The target is HPr, a small bacterial phosphocarrier protein of the sugar phosphotransferase system. The site is a largely helical face and its neighbouring loops and strands, and the binder is an antibody Fv.

Target sequence: MHKKTIMLNSDEGLHARPAAKFVQKANKYQSEIEIEFCGSRVNGKSIIGIMSLGAYPGENITIMANGVDEKKAVEDLINFLQSGYKEI

Starting Fv: VH: EVQLLESGGGVVQPGGSLRLSCAASGFTSNFLPSNWVRQAPGRGLEWVSAINRSGTVTYYADSVKGRFTISRDNSKNTLYLQMNSLRAEDTAVYYCAKRVGKRVSRDDYEFSDYWGQGTLVTVSS VL: DIVMTQSPLSLPVTPGEPASISCRSSQSLVLEDIVTTLDWYLQKPGQSPQLLIYLLSYRASGVPDRFSGSGSGTDFTLKISRVEAEDVGVYYCMQILQFPRTFGQGTRLEIK

A model of the two together, with the target as the first chain:
Amino acid sequence: MHKKTIMLNSDEGLHARPAAKFVQKANKYQSEIEIEFCGSRVNGKSIIGIMSLGAYPGENITIMANGVDEKKAVEDLINFLQSGYKEI
Amino acid sequence: EVQLLESGGGVVQPGGSLRLSCAASGFTSNFLPSNWVRQAPGRGLEWVSAINRSGTVTYYADSVKGRFTISRDNSKNTLYLQMNSLRAEDTAVYYCAKRVGKRVSRDDYEFSDYWGQGTLVTVSS
Amino acid sequence: DIVMTQSPLSLPVTPGEPASISCRSSQSLVLEDIVTTLDWYLQKPGQSPQLLIYLLSYRASGVPDRFSGSGSGTDFTLKISRVEAEDVGVYYCMQILQFPRTFGQGTRLEIK
């Protein structure tokens, strides 16, 4: 398992559009993906799960991956969240 | 059992101030109420404001921006709305609300909404 | 801001008959072809709003299957296959794509 904690520093955080894009990226990896926020863990490949976290800009989240591509998955998902993401 | 209870409504003159509170019970500390929604008498719903879990990011409807301030006290499981420079058009029942994700299977979730009963704010001469 | 427009504003129905409420958004509510960020609320007389449908077509817990939501990116429909007396109230659509959140004007469903 590989994990890393980051602060959401985009203008939109991890809700609505960022959440949808995150789920799209997460589904491309073989690893199981989880996000932890404030003691809650959700499936990182579930749009309802991600949207239910309520992770706004300025919040700290932990991305966890477990599988053959776990390091690549965590790195890519973090880079996506920290890229100041607008439509890519 | 999750419950939300608004308080602090009342009658106030134009230009006055009120502070609304929304007490939460049955939540973990991380699922505190995060939204205010209002409804003028005989009118539709209007979203007013939202705040993130830590209290550091806030959003406002244009109609209240600069006059209303949302805040929270996580140690008391309470959401606040400070309303200043009140106008007649601010007369409404004010609801606090929270949406949570409820796990329904190993990999899936449902949304659930919690709303208080509302507190009436009347702004009149 | 995203403008949400409902029609009709008043909908008298006969119990047992179907009902349909329309909602239109000023821009697409589709997120990356994954979900459509359109919710429906019901406010029964004297009550707080309750979530009825979320993300276009998912029924909230406890909502009967006679309620269904459908639509495109900007045009949405709430259907009730057989109206019951307990369905009276005001129905609102709401977008959750962005802040500020915005509601439609409401559709009052009443028994004629």

Numbering runs sequentially along each chain rather than following an antibody convention. All structures and outcomes here come from computation, not from measurement.

At the start, the light-chain CDR1 lies along the target helix bearing Arg17, Ala20, Lys21 and Gln24. Heavy-chain Tyr109 and Phe111, in CDR3, cover the target's Ile48, Met51 and Ser52 between them, while the heavy-chain CDR2 reaches target Tyr56 and Glu59. This design is the first parent, and each variant is compared with the parent, meaning the best design so far.

The first variant combines heavy-chain p.Ser29Asp and p.Glu110Val, and predicted binding is essentially unchanged. Position 29, in CDR1, makes no lasting contact with either side chain. Glu110 only grazes target Ile48, and valine loses even that, so neither change of charge involves a close partner on the target.

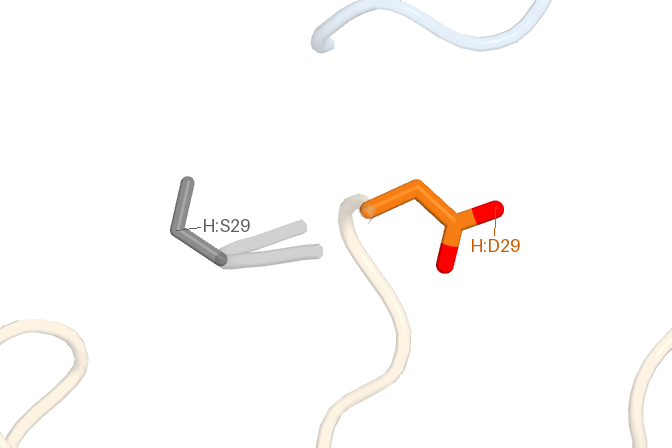
Heavy-chain p.Ser29Asp, with the old binder superposed on the new pose and the old side chain gray and the new orange; target residues, blue in close-ups, are too distant to appear. Only one of the repeated predictions is pictured each time, with dashes for its possible hydrogen bonds; the text counts only contacts that most of the models share.

Heavy-chain p.Arg103Trp and p.Tyr109Leu, with light-chain p.Ile34Ser and p.Leu55Ile, are predicted to destabilize the complex severely. No reliable pose emerges, so only the old contacts can guide us. Arg103 hydrogen-bonds to the backbone of target Arg41. Tyr109 rests on target Val42, Ser46, Ile48 and Gly49 and hydrogen-bonds to the Asn43 backbone. Ile34 covers target Ala20, Val23, Gln24 and Ile47, and Leu55 meets Ile48. Disturbing so much together is plausibly the problem, but no single substitution can be blamed.

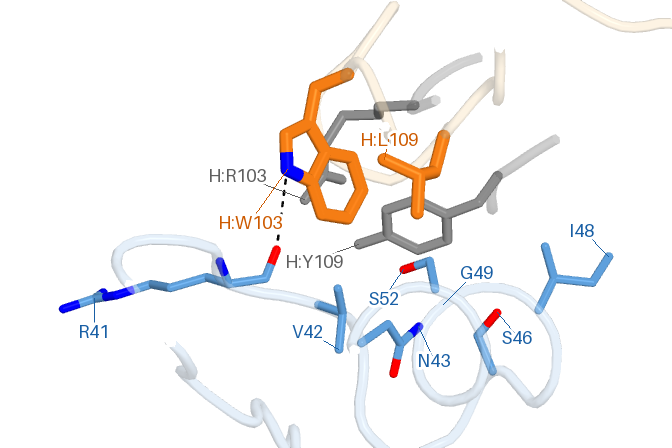
Heavy-chain p.Tyr109Leu and p.Arg103Trp, shown with target Arg41, Val42, Asn43, Ser46, Ile48, Gly49 and Ser52.

With heavy-chain p.Pro33Gly and light-chain p.Val30Leu, predicted affinity holds steady. Neither CDR1 position engages the target before or after. Nearby, heavy-chain Leu32 finds target Met51 while heavy-chain Arg53 leaves target Phe37, perhaps an even trade.

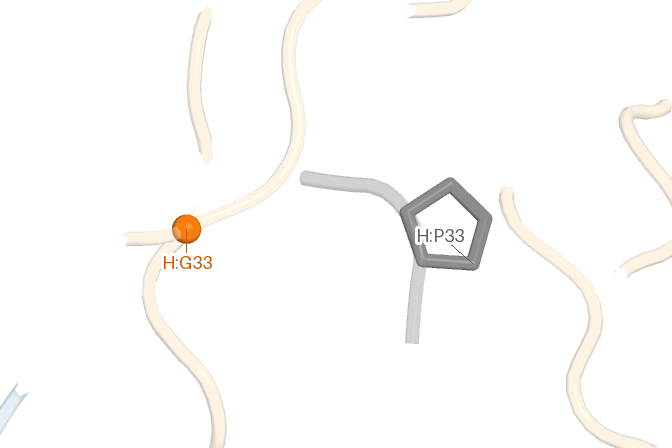
Heavy-chain p.Pro33Gly, with the old binder superposed on the new pose and no target residue near enough to draw.

The predicted effect of heavy-chain p.Asp108Thr with light-chain p.Leu55Phe, p.Tyr58Gln and p.Ile96Gln is neutral. The larger Phe55, in CDR2, keeps target Ile48 and adds Met51, but Gln58 gives up the tyrosine's contact with Ile48. Positions 108 and 96 lose only glancing contacts. Hydrophobic packing seems to be redistributed rather than increased.

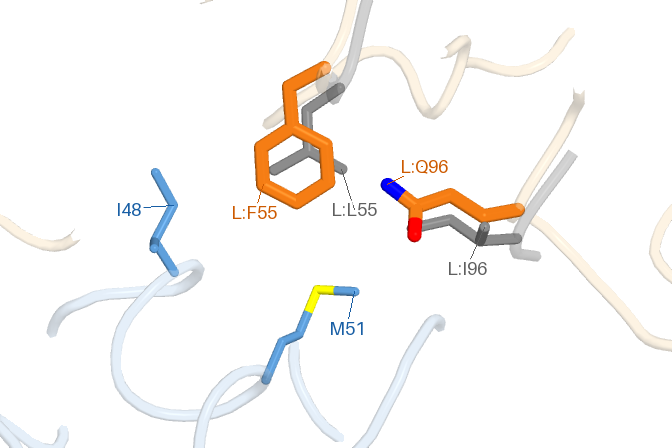
Light-chain p.Leu55Phe and p.Ile96Gln, shown with target Ile48 and Met51.

Light-chain p.Asp33Asn alone leaves predicted binding about where it was. Neither the acid nor the amide holds on to the target, which suggests this charge matters little. A new hydrogen bond from heavy-chain Asn30 to target Ser40 brings no evident benefit.

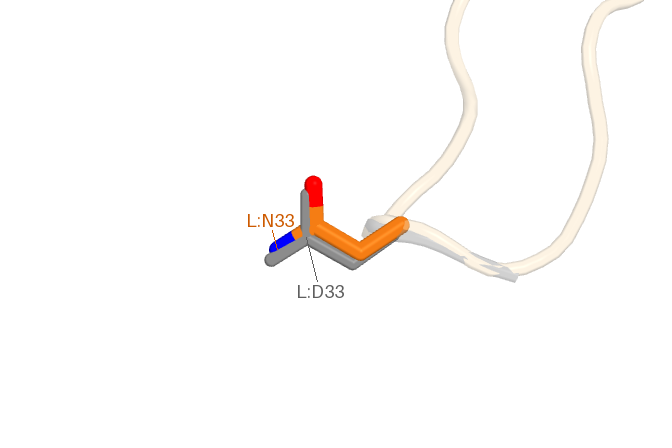
Light-chain p.Asp33Asn, with no target residue near enough to draw.

Pairing heavy-chain p.Asp107Ile with p.Phe111Trp has no appreciable predicted effect. Position 107 skims target Asn43 and Ser46 either way. Trp111 retains the packing on target Ile48, Met51 and Ser52, and, having an indole NH, adds a hydrogen bond to the Ile48 backbone. Possibly offsetting this, heavy-chain Tyr109 leaves Ile48 and heavy-chain Asn52 loses its hydrogen bond to target Glu59.

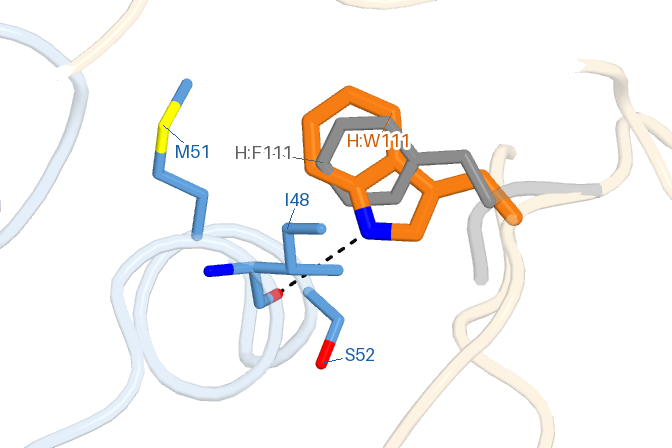
Heavy-chain p.Phe111Trp, shown with target Ile48, Met51 and Ser52.

For light-chain p.Ile34Ala with p.Leu55Ile, predicted affinity stays level. Alanine is too short to keep the isoleucine's contacts with target Ala20, Val23, Gln24 and Ile47, and position 55 shifts from target Ile48 to Met51. Heavy-chain Arg103 gains a salt bridge to target Glu34, but other contacts lapse, so the tolerance is not readily explained. It does suggest that positions 34 and 55 were not the main cause of the earlier collapse.

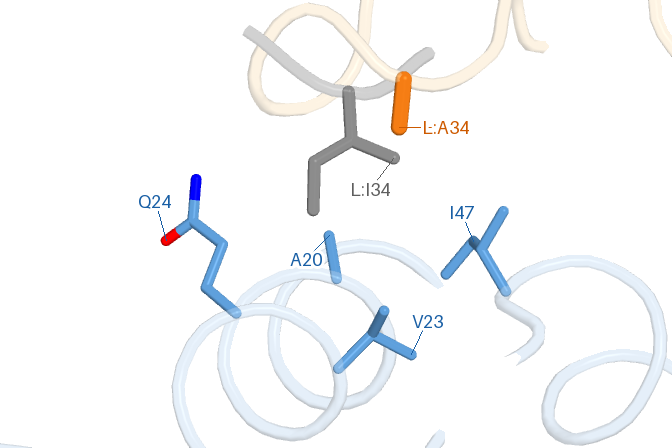
Light-chain p.Ile34Ala, shown with target Ala20, Val23, Gln24 and Ile47.

Heavy-chain p.Asn52Leu, p.Tyr109Trp and p.Phe111Gly, together with light-chain p.Ile34Val, sharply reduce predicted binding. Again the model cannot place the Fv convincingly. Leucine cannot make Asn52's hydrogen bond to target Glu59, glycine removes the ring over target Ile48, Met51 and Ser52, and tryptophan changes the shape at 109. Both collapses involve replacing Tyr109, which makes it a suspect, though it is never changed alone.

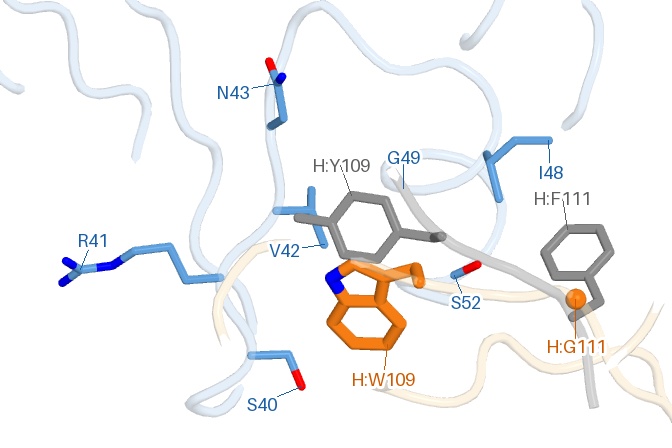
Heavy-chain p.Tyr109Trp and p.Phe111Gly, shown with target Ser40, Arg41, Val42, Asn43, Ile48, Gly49 and Ser52.

Light-chain p.Leu31Val and p.Thr37Phe are predicted to stabilize the complex, and this variant becomes the parent. Thr37 had no stable contact, whereas phenylalanine reaches target Ala16, Ala20 and Met51. The smaller Val31 keeps target Arg17 and Ala20 but cedes Ala16. Small alanines and a flexible methionine offer a natural seat for a ring, and the valine may make room for it, although the two contributions cannot be separated.

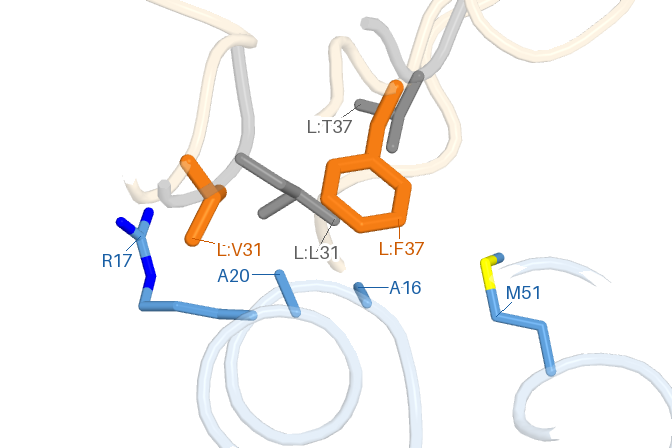
Light-chain p.Leu31Val and p.Thr37Phe, shown with target Ala16, Arg17, Ala20 and Met51.

When light-chain p.Val31Leu, p.Tyr58Phe, p.Leu97Lys and p.Arg101Phe are introduced, predicted affinity decreases steeply. Leu31 touches the same target residues as valine, but light-chain Val35 and Phe37 both lose target Ala20, possibly through crowding. Phe58 lets go of target Ile48, and position 101 remains out of contact. In CDR3, Leu97 lay against target Arg17, while lysine scarcely reaches it and brings a like charge, so repulsion may contribute.

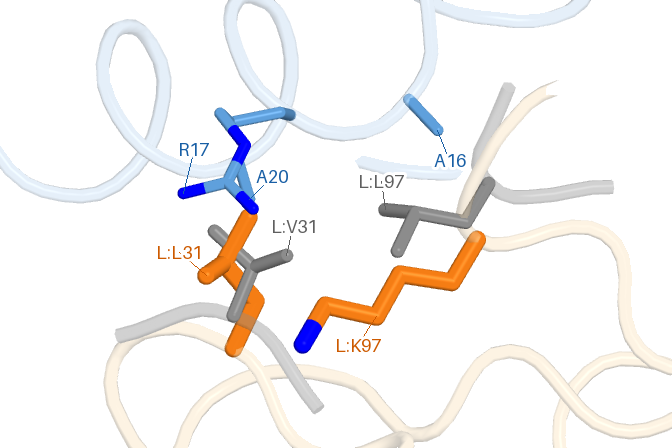
Light-chain p.Val31Leu and p.Leu97Lys, shown with target Ala16, Arg17 and Ala20.

The predicted effect of heavy-chain p.Val57Glu with light-chain p.Phe37Met is negative. Methionine keeps target Ala16 and Met51 but misses Ala20, perhaps lacking the ring's breadth. Glu57 abandons the valine's contact with target Tyr56, as does neighbouring heavy-chain Tyr59. Either substitution could be responsible.

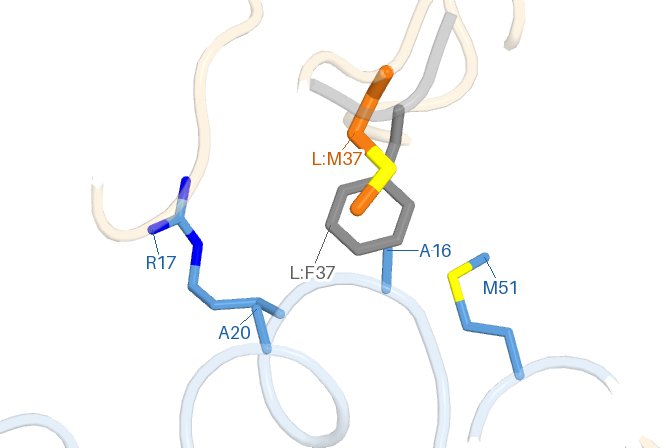
Light-chain p.Phe37Met, shown with target Ala16, Arg17, Ala20 and Met51.

Heavy-chain p.Val57Ser on its own leaves predicted binding much the same. Serine still lies against target Tyr56, so this CDR2 position apparently does not need a hydrophobic side chain, though that does not show it accepts a charge.

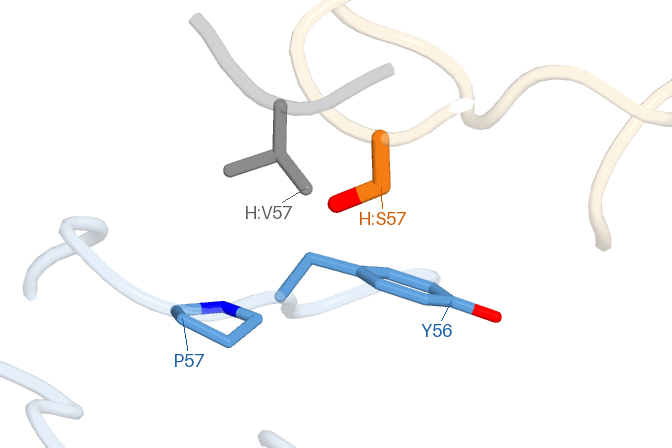
Heavy-chain p.Val57Ser, shown with target Tyr56 and Pro57.

With light-chain p.Val35Ala, predicted binding is improved, giving a new parent. Valine sat against target Ala20 and Ile47, whereas alanine only brushes Ile47. Its neighbour, light-chain Ile34, now packs against target Val23 and Ile47, so trimming the side chain may let the loop settle better. Heavy-chain Arg106 also forms a salt bridge with target Glu32, but that appeared in less favorable variants too and is unlikely to be the whole explanation.

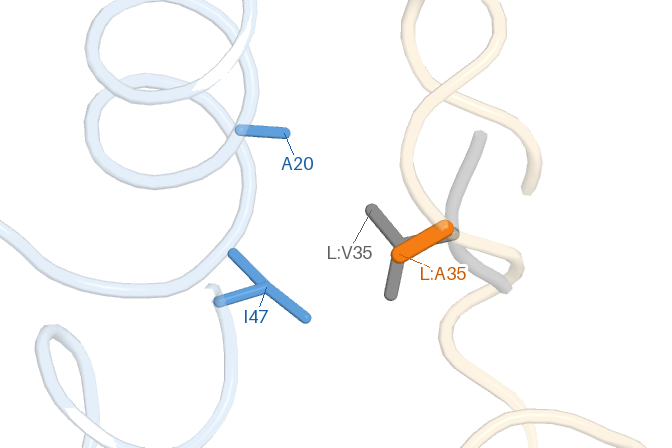
Light-chain p.Val35Ala, shown with target Ala20 and Ile47.

Heavy-chain p.Tyr59Arg plus p.Phe111Ile makes little difference to predicted affinity. Arg59 exchanges packing on target Tyr56 for a hydrogen bond to the backbone of target Asp11. Ile111 keeps target Ile48 but loses Met51 and Ser52. New contacts from heavy-chain Asn30 to target Cys38 and heavy-chain Arg103 to target Glu34 may compensate.

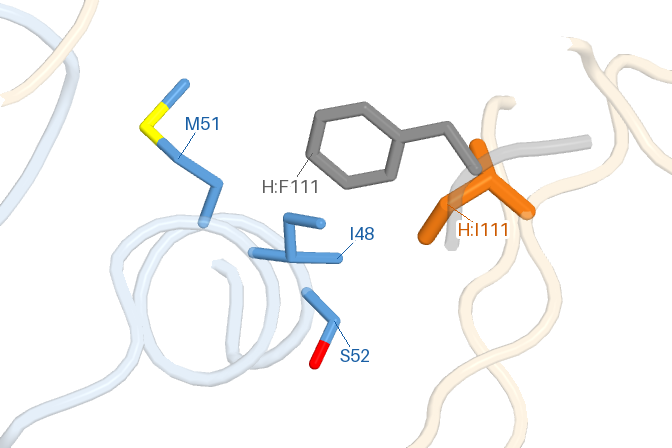
Heavy-chain p.Phe111Ile, shown with target Ile48, Met51 and Ser52.

For heavy-chain p.Pro33Leu with light-chain p.Val30Leu, p.Glu32Ala and p.Gln98Glu, predicted affinity increases, and all are kept. Leu33 reaches target Tyr56, which proline did not, while heavy-chain Val57 and Tyr59 release it. Glu98 turns a marginal contact with target Arg17 into a salt bridge. Ala32 still meets target Lys21 and Gln24, with a backbone hydrogen bond to Gln24 replacing the side-chain one. Leu30 makes no contact. The salt bridge and the new leucine packing are plausible causes, but neither is tested alone.

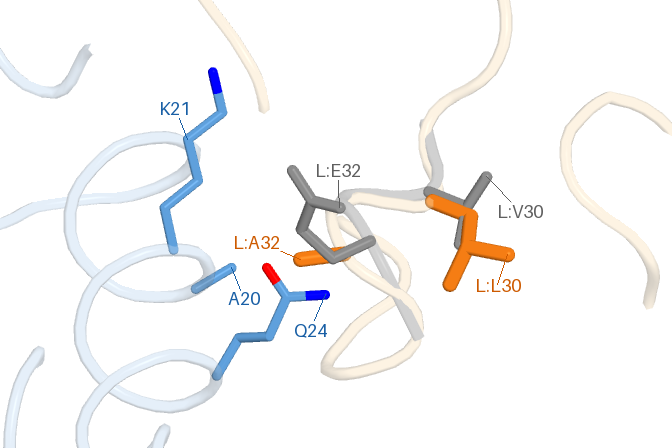
Light-chain p.Glu32Ala and p.Val30Leu, shown with target Ala20, Lys21 and Gln24.

This variant is the best overall, with a confidently modelled interface and predicted binding far better than at the start. It carries heavy-chain p.Pro33Leu and light-chain p.Val30Leu, p.Leu31Val, p.Glu32Ala, p.Val35Ala, p.Thr37Phe and p.Gln98Glu.

Final Fv: VH: EVQLLESGGGVVQPGGSLRLSCAASGFTSNFLLSNWVRQAPGRGLEWVSAINRSGTVTYYADSVKGRFTISRDNSKNTLYLQMNSLRAEDTAVYYCAKRVGKRVSRDDYEFSDYWGQGTLVTVSS VL: DIVMTQSPLSLPVTPGEPASISCRSSQSLLVADIATFLDWYLQKPGQSPQLLIYLLSYRASGVPDRFSGSGSGTDFTLKISRVEAEDVGVYYCMQILEFPRTFGQGTRLEIK

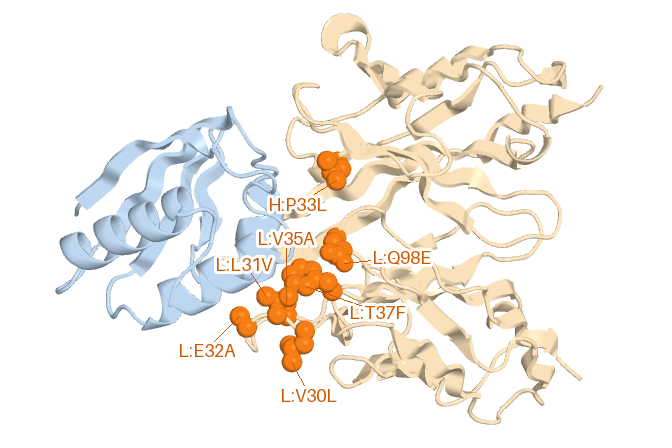
The whole final complex, with the target pale blue, the binder pale orange and side chains that differ from the start as orange spheres.

The predictions favor a binder that covers the target's hydrophobic patch around Ala16, Ala20, Ile47, Ile48 and Met51. On the light chain, that means an aromatic ring at 37 with compact residues at 31 and 35, and, beside target Arg17, leucine at 97 and an acid at 98. On the heavy chain, they favor keeping Tyr109 and Arg103 against the target backbone at Asn43 and Arg41, a sizeable hydrophobic residue at 111, and leucine at 33 against target Tyr56. The choices to avoid, all inferred from combined substitutions, are a positive charge beside target Arg17, loss of the light-chain ring at 37, an acid at heavy-chain 57, and replacing several heavy-chain CDR3 contact residues at once.